# Notebook: a nanobody against the Trp12 face of thioredoxin

Trp12 is the landmark of this site: a broad, flat aromatic side chain, exposed on a loop of the target. It begins the Trp-Cys-Gly-Pro motif that carries thioredoxin's redox chemistry. The target is thioredoxin from Natronomonas, and the binder is a nanobody, a single antibody domain that makes contact through three loops (CDR1 to CDR3) and some of its framework. Residues are numbered sequentially along each chain shown, not by an antibody scheme.

Target sequence: MSVTLKDFYADWCGPCKTQDPILEELAEDYPDVEFDKVDVDSEQDVANEYQVRSLPTLIVENDQGVVERFVGVTQRDDLETALGDAGA

Starting binder sequence: QVQLAESGGGLVQAGGSLRLSCAASGRTDSLYGMGWFRQAPGKERDFVAGIIVGDGITYYADSVKGRFTITRDNYKNTLYLQMDSLKPEDTAVYYCKGMVRDPSGTGLTFVWGQGTLVTVSS

Predicted starting complex, target first:
Amino acid sequence: MSVTLKDFYADWCGPCKTQDPILEELAEDYPDVEFDKVDVDSEQDVANEYQVRSLPTLIVENDQGVVERFVGVTQRDDLETALGDAGA
Amino acid sequence: QVQLAESGGGLVQAGGSLRLSCAASGRTDSLYGMGWFRQAPGKERDFVAGIIVGDGITYYADSVKGRFTITRDNYKNTLYLQMDSLKPEDTAVYYCKGMVRDPSGTGLTFVWGQGTLVTVSS
Repeated sequence: MSVTLKDFYADWCGPCKTQDPILEELAEDYPDVEFDKVDVDSEQDVANEYQVRSLPTLIVENDQGVVERFVGVTQRDDLETALGDAGA
Repeated sequence: QVQLAESGGGLVQAGGSLRLSCAASGRTDSLYGMGWFRQAPGKERDFVAGIIVGDGITYYADSVKGRFTITRDNYKNTLYLQMDSLKPEDTAVYYCKGMVRDPSGTGLTFVWGQGTLVTVSS
């Protein structure tokens, strides 16, 4: 089961910068999870595919599809629950 | 809700200048930032420049640095893009984008204008 957390962001997004250290610390404890950063300003096709209209948007997915979607700065506990639900 | 309206597009010769405007209306007190994107025929929409409301911090794509200047009139809630030393490669529909604070303060939502065409002839 491969688990991915997609982090949709933009360079000029202040709340995204608040999210970054939370994800960096989380990644240290989940080495088997792919943390995929998607810049919505340069990868608009990916953002459109996931219907991202707000930042930050975090999507936890596995081989079976999207498990959870978060809009706005999201704390570690909620992310850990979603990662566990996805199989991590 | 925030609404955005672009103007100022047109035909200009290479080496020339043009100034685009984007008027914001509605709940403009919720604007976090504004910016410009452009879409050339057959291509995806590309970032051009952005500005943070309040701090006035600006961001530019490498392809326009030194040639384009983004500014904002806080009283009129109007964003400007001064485009100098224009090249045929700058031909595109230019879109105004707003980043709006959501009520929770934890995220930003996008709004787009309708676009204004800029054609740069050689």

Everything here is computed: a model predicts the structures, and its own score of the interface, not a laboratory test, settles every verdict.

In the starting model, the binder's Ile52 and Tyr59 (CDR2), Met99 (CDR3) and Phe47 (framework) rested against the target's Trp12. The binder's Lys97 formed a salt bridge with the target's Asp41. Further along CDR3, binder residues 106, 108 and 110 paired backbone to backbone with the target's Val73, Leu55 and Arg53. Each round below mutated the running best.

## The CDR3 stretch along Arg53 to Gly72

Round 1 combined three neighboring CDR3 mutations, Leu108Thr, Thr109Ile and Phe110Leu. Together they are expected to hurt, so the starting design remained the running best. Before, the binder's Leu108 sat against the target's Cys13 and Pro15, Thr109 hydrogen-bonded to Ser54, and Phe110 lay on Arg53 and Leu55. The model offered no trustworthy pose for the triple mutant, so the cause can't be assigned to any one of them.

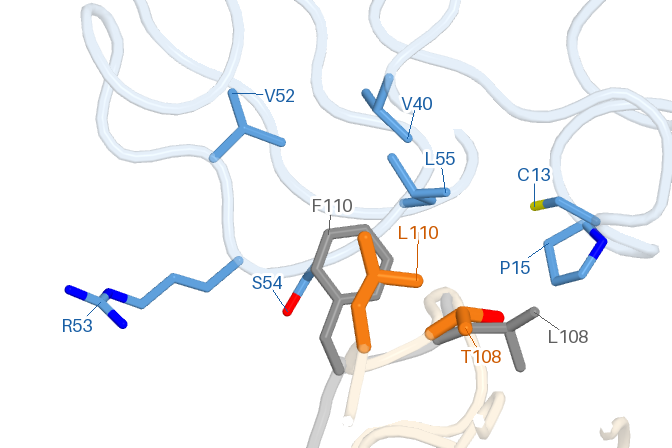
Leu108Thr and Phe110Leu near the target's Cys13, Pro15, Val40, Val52, Arg53, Ser54 and Leu55; the old side chains are gray, the new ones orange and the target's residues blue. In every panel, a dashed line is a polar contact in that particular model; the description keeps to bonds found in a majority of the models.

Round 2 tried Thr109Leu alone. It is expected to make little difference, and the running best stood. The hydrogen bond to the target's Ser54 was gone, leaving only slight contact with Arg53 and Ser54, while the binder's Phe110 now touched Ser54 too. The lost bond was perhaps worth little, or was offset by the added contact.

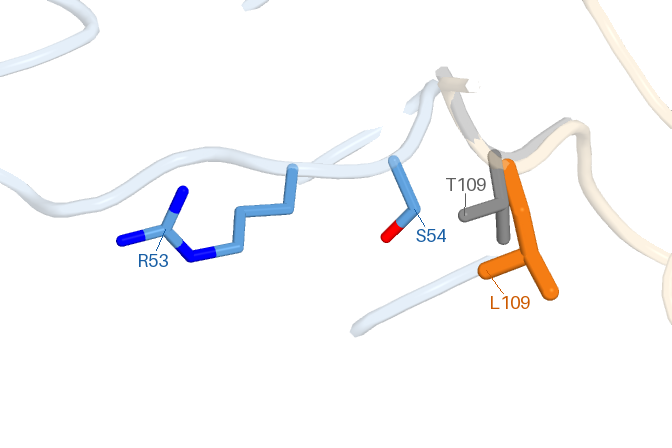
Thr109Leu beside the target's Arg53 and Ser54.

Round 3 joined Ile52Phe in CDR2 to Thr106Asn and Leu108Gln in CDR3. The set is expected to hurt badly, and it was dropped. In the running best, Ile52 covered the target's Trp12, Thr106 met Gly72 and Val73, and Leu108 met Cys13 and Pro15. No reliable pose came back. Putting polar glutamine in place of greasy leucine may have contributed, but the three weren't separated.

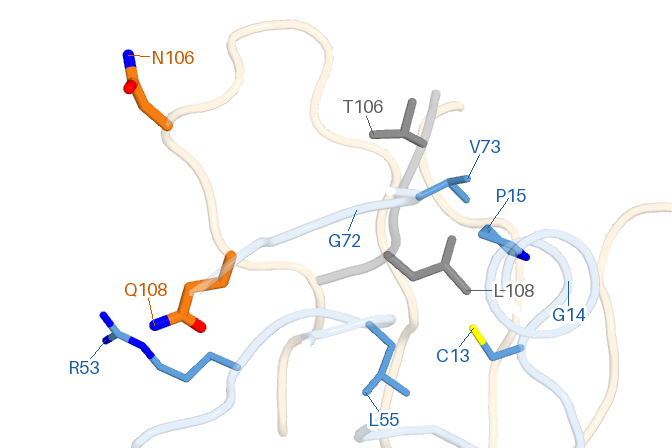
Leu108Gln and Thr106Asn, with the variant laid onto the earlier design's pose, near the target's Cys13, Gly14, Pro15, Arg53, Leu55, Gly72 and Val73.

Round 4 made one mutation, Phe110Met. It is expected to help a great deal, and it became the running best. Methionine kept the backbone pairing with the target's Arg53 and the contacts with Arg53 and Leu55, and it added Val40. The binder's Arg45 also settled against Gln44. A slim, flexible, greasy side chain probably fits among these residues more easily than a rigid ring.

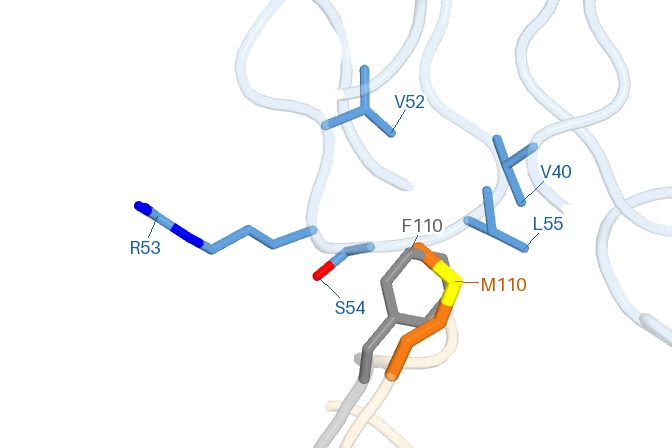
Phe110Met near the target's Val40, Val52, Arg53, Ser54 and Leu55.

Round 5 put a larger side chain at the neighboring position, Leu108Tyr. This is expected to hurt badly, and the running best was kept. Leucine had lain against the target's Cys13 and Pro15 while its backbone paired with Leu55. With tyrosine the model had no dependable pose, perhaps because the ring is too bulky for this spot.

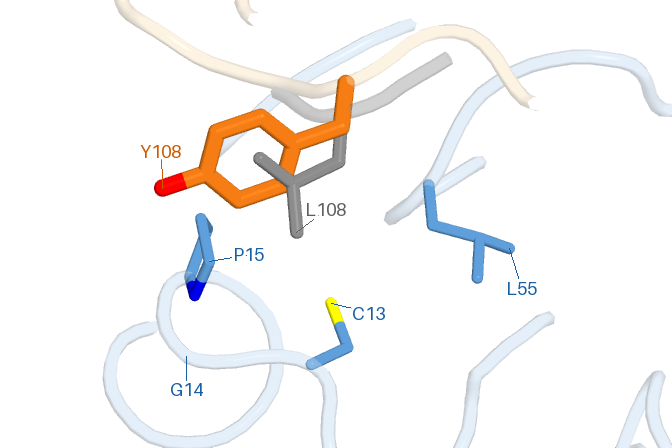
Leu108Tyr near the target's Cys13, Gly14, Pro15 and Leu55.

Round 6 tested Leu108Pro at the same place. Again the mutation is expected to hurt badly, and it wasn't carried forward. The contacts at stake were the same, and again no pose could be relied on. Proline's ring constrains the backbone, which may have disturbed the pairing with the target's Leu55.

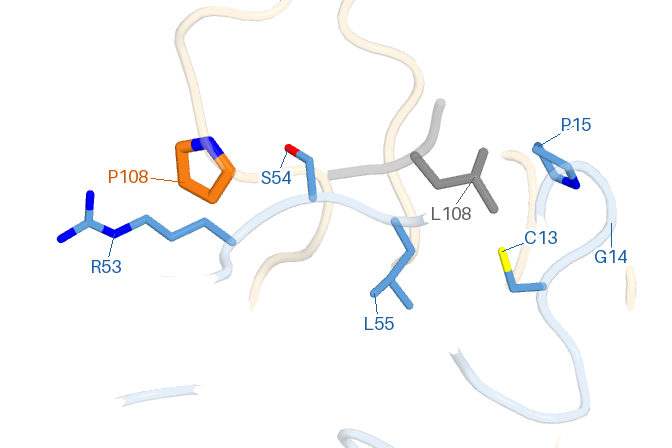
Leu108Pro, with the variant laid onto the earlier design's pose, near the target's Cys13, Gly14, Pro15, Arg53, Ser54 and Leu55.

Round 7 turned to the residue just before it, with Gly107Ala. This is expected to help, and the mutation joined the running best. Glycine had only grazed the target's Pro15, Leu55, Pro56 and Gly72; alanine grazed Pro15, Leu55, Val71 and Gly72. The contacts hardly changed, so they explain little, though alanine does make the loop less floppy than glycine.

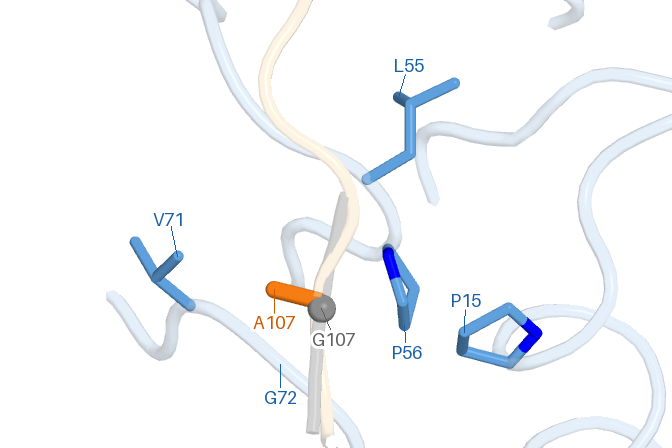
Gly107Ala near the target's Pro15, Leu55, Pro56, Val71 and Gly72.

## CDR1 and the Ser54 contact

Round 8 moved to CDR1 with Leu31Ile. It is expected to change almost nothing, and the running best stayed put. Neither side chain held a steady contact with the target, and the two are alike in size and greasiness, which fits the flat result.

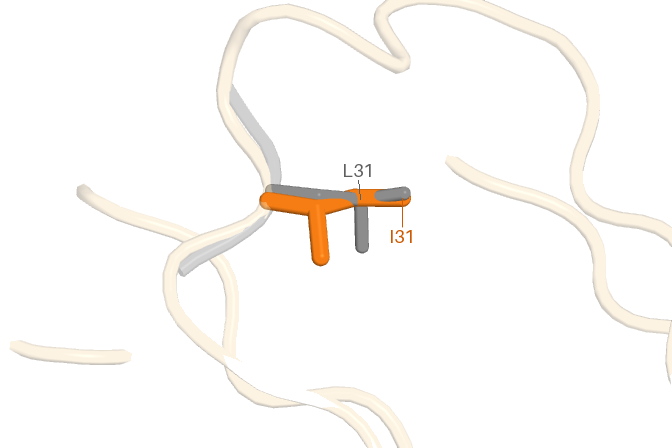
Leu31Ile, with no target residue close enough to be drawn.

Round 9 returned to CDR3 with Thr109Asn. The mutation is expected to hurt badly, and it was set aside. The whole binder shifted: Asn109 left the target's Ser54 and only brushed Gln44 and Asn48. The binder's Tyr32 let go of Gly14's backbone and took up Ser54 and Leu55 instead, while Phe37 lost Asp41 and Arg45 lost its backbone hydrogen bond to Gln44. Asparagine is polar, as threonine is, so polarity alone doesn't explain the shift.

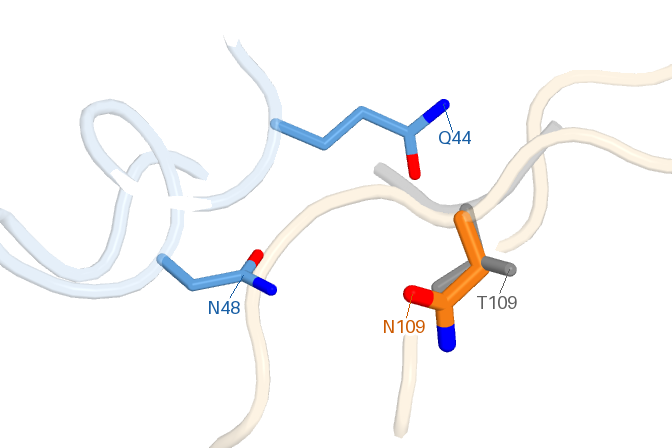
Thr109Asn, with the old binder laid onto the new pose, near the target's Gln44 and Asn48.

## CDR2, Trp12 and the Val71 corner

Round 10 spread three mutations over the three loops: Gly33Asp, Ile52Lys and Ala107Pro. Together they are expected to hurt badly, leaving the running best as it was. Asp33 grazed the target's Trp12 much as glycine had, Lys52 lost the steady contact that isoleucine had made with Trp12, and Pro107 pressed on Val71 and Gly72. The binder's Tyr32 lost its bond to Gly14's backbone, and Thr106 lost its pairing with Val73. Swapping a greasy side chain for a charged one beside Trp12 was probably unhelpful, but the shares can't be divided.

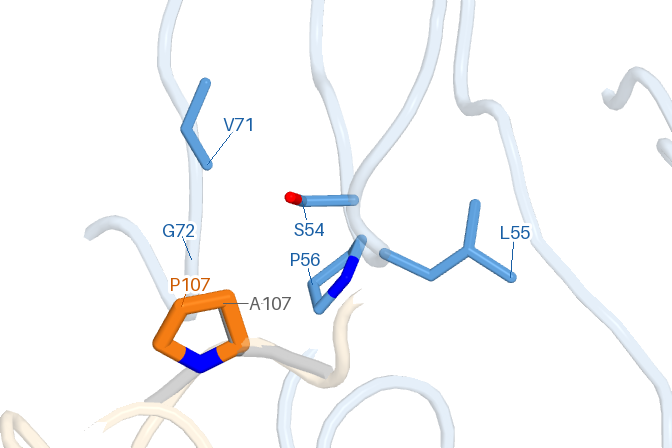
Ala107Pro near the target's Ser54, Leu55, Pro56, Val71 and Gly72.

Round 11 stripped the side chain from position 108 with Leu108Gly. This is expected to hurt badly, and leucine stayed in the running best. The backbone pairing with the target's Leu55 survived, but the contacts with Cys13 and Pro15 vanished. New touches appeared elsewhere, from the binder's Tyr32 to Pro15, Tyr59 to Asp11 and Lys97 to Trp12, while Thr106 left Gly72. The greasy side chain thus seems to matter beyond the backbone bond.

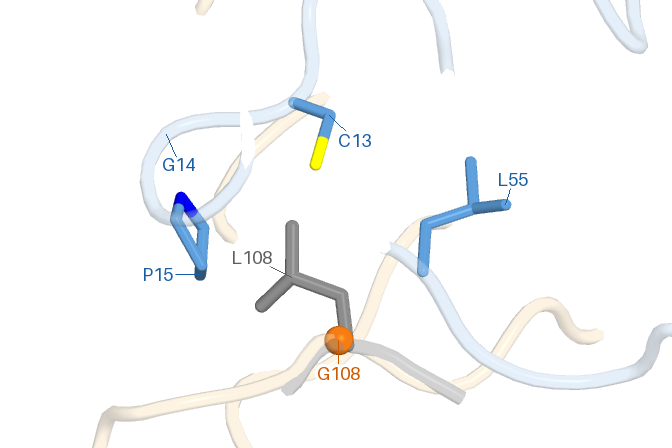
Leu108Gly near the target's Cys13, Gly14, Pro15 and Leu55.

Round 12 tried Ala107Asn. It is expected to hurt badly, so alanine was retained. Where alanine had only skimmed its surroundings, asparagine pressed on the target's Val71 and Gly72. More contact didn't mean a better prediction here; a larger, polar group may suit this tight, mostly greasy corner poorly.

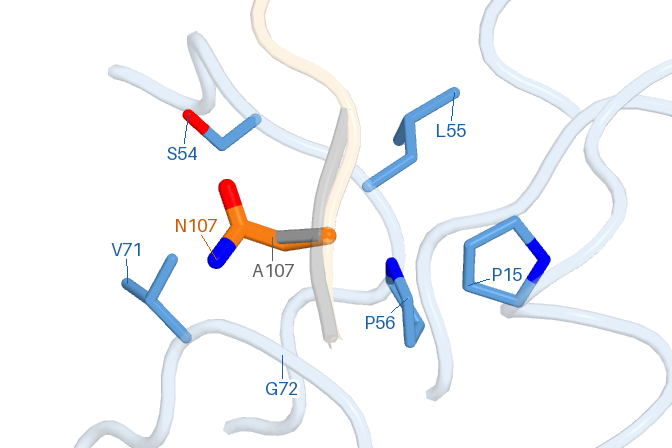
Ala107Asn near the target's Pro15, Ser54, Leu55, Pro56, Val71 and Gly72.

Round 13 combined Ile51Phe and Ile52Leu in CDR2 with Thr109Asn in CDR3. The trio is expected to hurt badly, and none of it was kept. The binder shifted much as in round 9, with Asn109 again near the target's Gln44 and Asn48. Phe51 still grazed Trp12, but Leu52 met Cys13 instead of Trp12. Thr109Asn alone had already looked this harmful, so the effect of the two CDR2 mutations stays hidden.

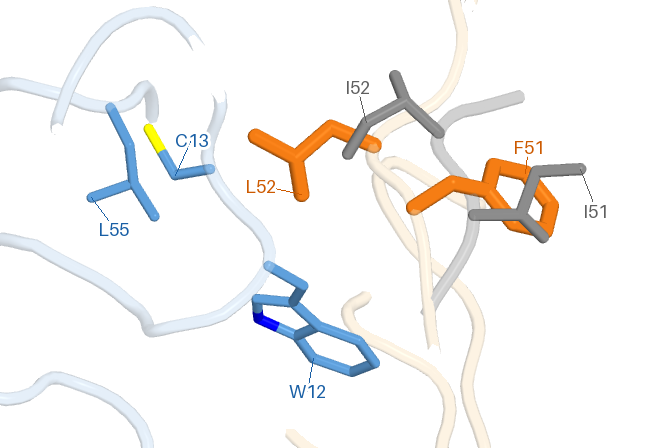
Ile52Leu and Ile51Phe, with the old binder laid onto the new pose, near the target's Trp12, Cys13 and Leu55.

## The surface of Trp12

Round 14 brought together Met34Ile in CDR1 with Met99Trp and Leu108Trp in CDR3. The combination is expected to hurt badly, and the running best held. Met34 had grazed the target's Trp12, Met99 had lain on it, and Leu108 had covered Cys13 and Pro15. No believable pose emerged. Two large tryptophans may have overcrowded the site, though no single mutation can be blamed.

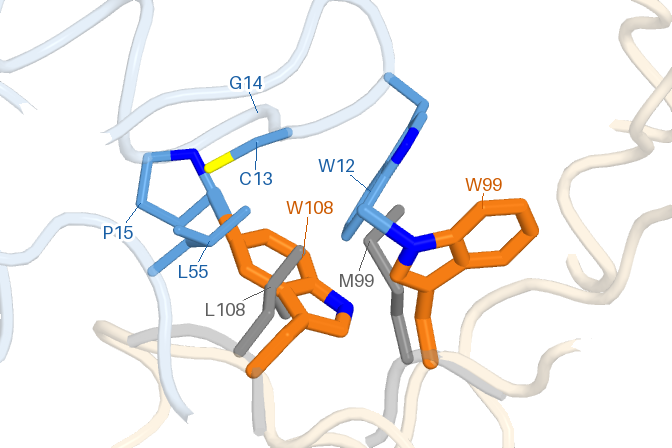
Leu108Trp and Met99Trp near the target's Trp12, Cys13, Gly14, Pro15 and Leu55.

Round 15 paired Met99Leu with two mutations at positions without steady target contact, Asp55Ser in CDR2 and Asp102Asn in CDR3. The set is expected to help, and all three entered the running best. Leu99 still lay on the target's Trp12, greasy against aromatic, while the binder's Thr106 gave up its contact with Gly72. Both other mutations removed a negative charge, which may ease approach to a target rich in acidic residues, but nothing shows which of the three mattered.

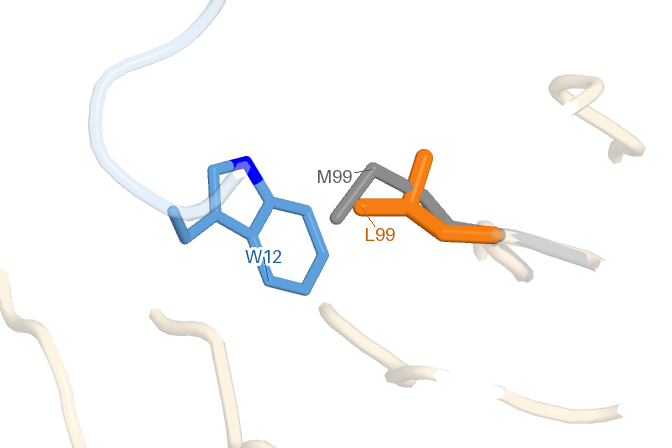
Met99Leu beside the target's Trp12.

Round 16 changed Ile52Val and Gly54Ser in CDR2 along with Met110Glu in CDR3. This is expected to hurt, and the running best was unchanged. Val52 only grazed the target's Trp12, and Ser54 of the binder, like the glycine before it, had no steady contact. Glu110 kept its backbone pairing and its contact with Arg53 but lost Val52 and Leu55, while the binder's Tyr32 gained a bond to Trp12's backbone. Loss of greasy contact at both 52 and 110 is a likely reason, in unknown proportions.

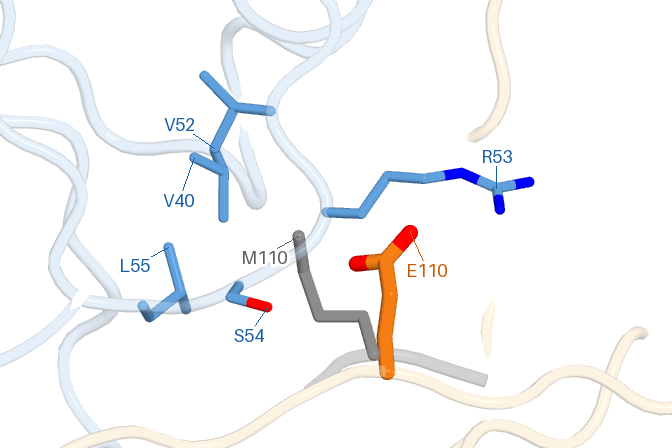
Met110Glu near the target's Val40, Val52, Arg53, Ser54 and Leu55.

Round 17 removed a CDR2 side chain with Tyr59Gly. It is expected to hurt badly, and tyrosine was kept. Tyr59 had rested on the target's Trp12, and glycine has no side chain to replace it. The model no longer settled on a trustworthy pose, which suggests that this aromatic contact helps anchor the binder.

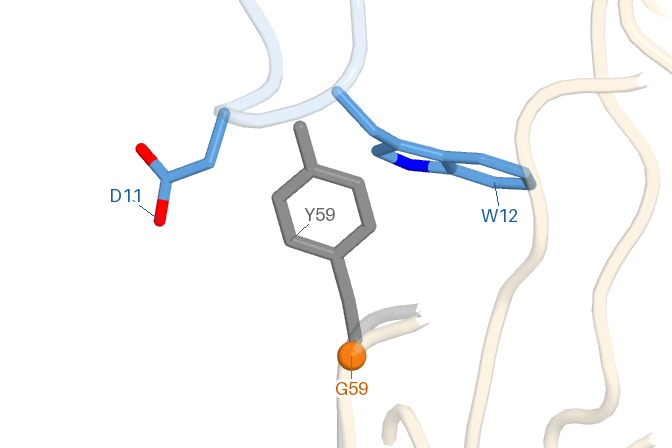
Tyr59Gly, with the variant laid onto the earlier design's pose, near the target's Asp11 and Trp12.

Round 18 went back to position 108 with Leu108Asn. The change is expected to hurt badly, and it was not adopted. Asparagine preserved the backbone pairing with the target's Leu55 and the contact with Pro15 but lost Cys13. A polar group is probably a poor stand-in for leucine against these neighbors.

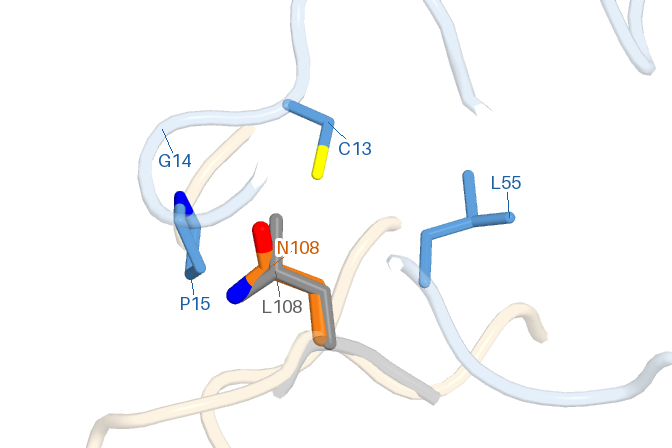
Leu108Asn near the target's Cys13, Gly14, Pro15 and Leu55.

Round 19 shortened the residue on the tryptophan with Leu99Ala. This is expected to hurt badly, and leucine remained. Alanine still touched the target's Trp12, but the binder shifted: Tyr32 swapped Gly14's backbone for contacts with Trp12, Ser54 and Leu55, and Phe37 lost Asp41. Alanine is probably too small to hold the original arrangement.

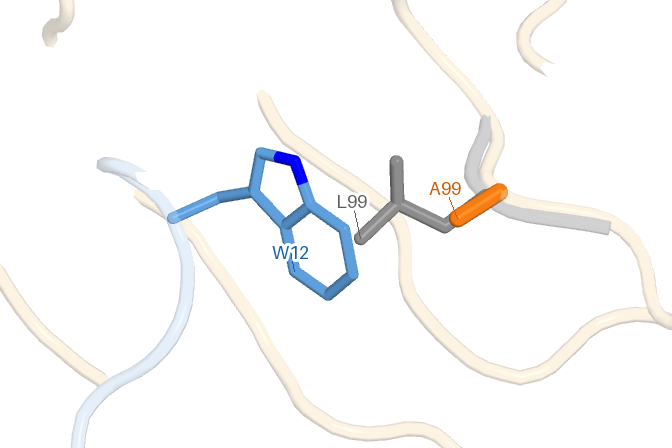
Leu99Ala, with the old binder laid onto the new pose, beside the target's Trp12.

## The finished design

The overall best was the running best set in round 15. It carries Phe110Met, Gly107Ala, Asp55Ser, Met99Leu and Asp102Asn, and it is expected to bind much better than the start, with a confidently predicted interface.

Final binder sequence: QVQLAESGGGLVQAGGSLRLSCAASGRTDSLYGMGWFRQAPGKERDFVAGIIVGSGITYYADSVKGRFTITRDNYKNTLYLQMDSLKPEDTAVYYCKGLVRNPSGTALTMVWGQGTLVTVSS

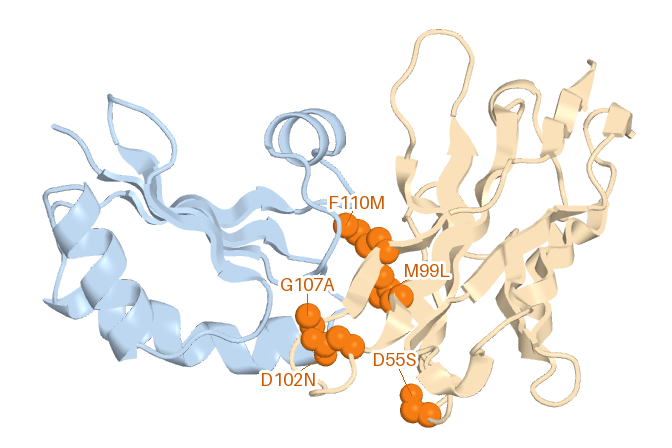
The whole final complex, with the target pale blue, the binder pale orange and the side chains that differ from the start shown as orange spheres.

## What this target wants from a binder

The predictions favor a greasy and aromatic cover over the target's Trp12. Tyr59 looks important, since losing its side chain alone was predicted to be very costly. Position 99 favors a mid-sized greasy residue: alanine alone fared badly, while leucine came in a favorable set and tryptophan in an unfavorable one. Ile52 seems worth keeping, but its replacements were only ever tested in company.

Leucine at 108 is the clearest preference. Tyrosine, proline, glycine and asparagine each fared far worse alone, and glycine and asparagine did so with the backbone bond to the target's Leu55 intact. Beside Cys13 and Pro15, the predictions favor leucine's size and greasiness, and disfavor polar, bulky or missing side chains.

At 110, flexible methionine is favored over phenylalanine near the target's Arg53 and Leu55; leucine and glutamate appeared only in unfavorable combinations. At 107, small alanine is favored, and asparagine is best avoided. Position 109 tolerates threonine or leucine but not asparagine, for reasons the contacts leave open.

The salt bridge between the binder's Lys97 and the target's Asp41 suits their opposite charges, though no round tested it. The binder's Glu44 still sits near the target's Asp45, a like-charged pair that also went untested.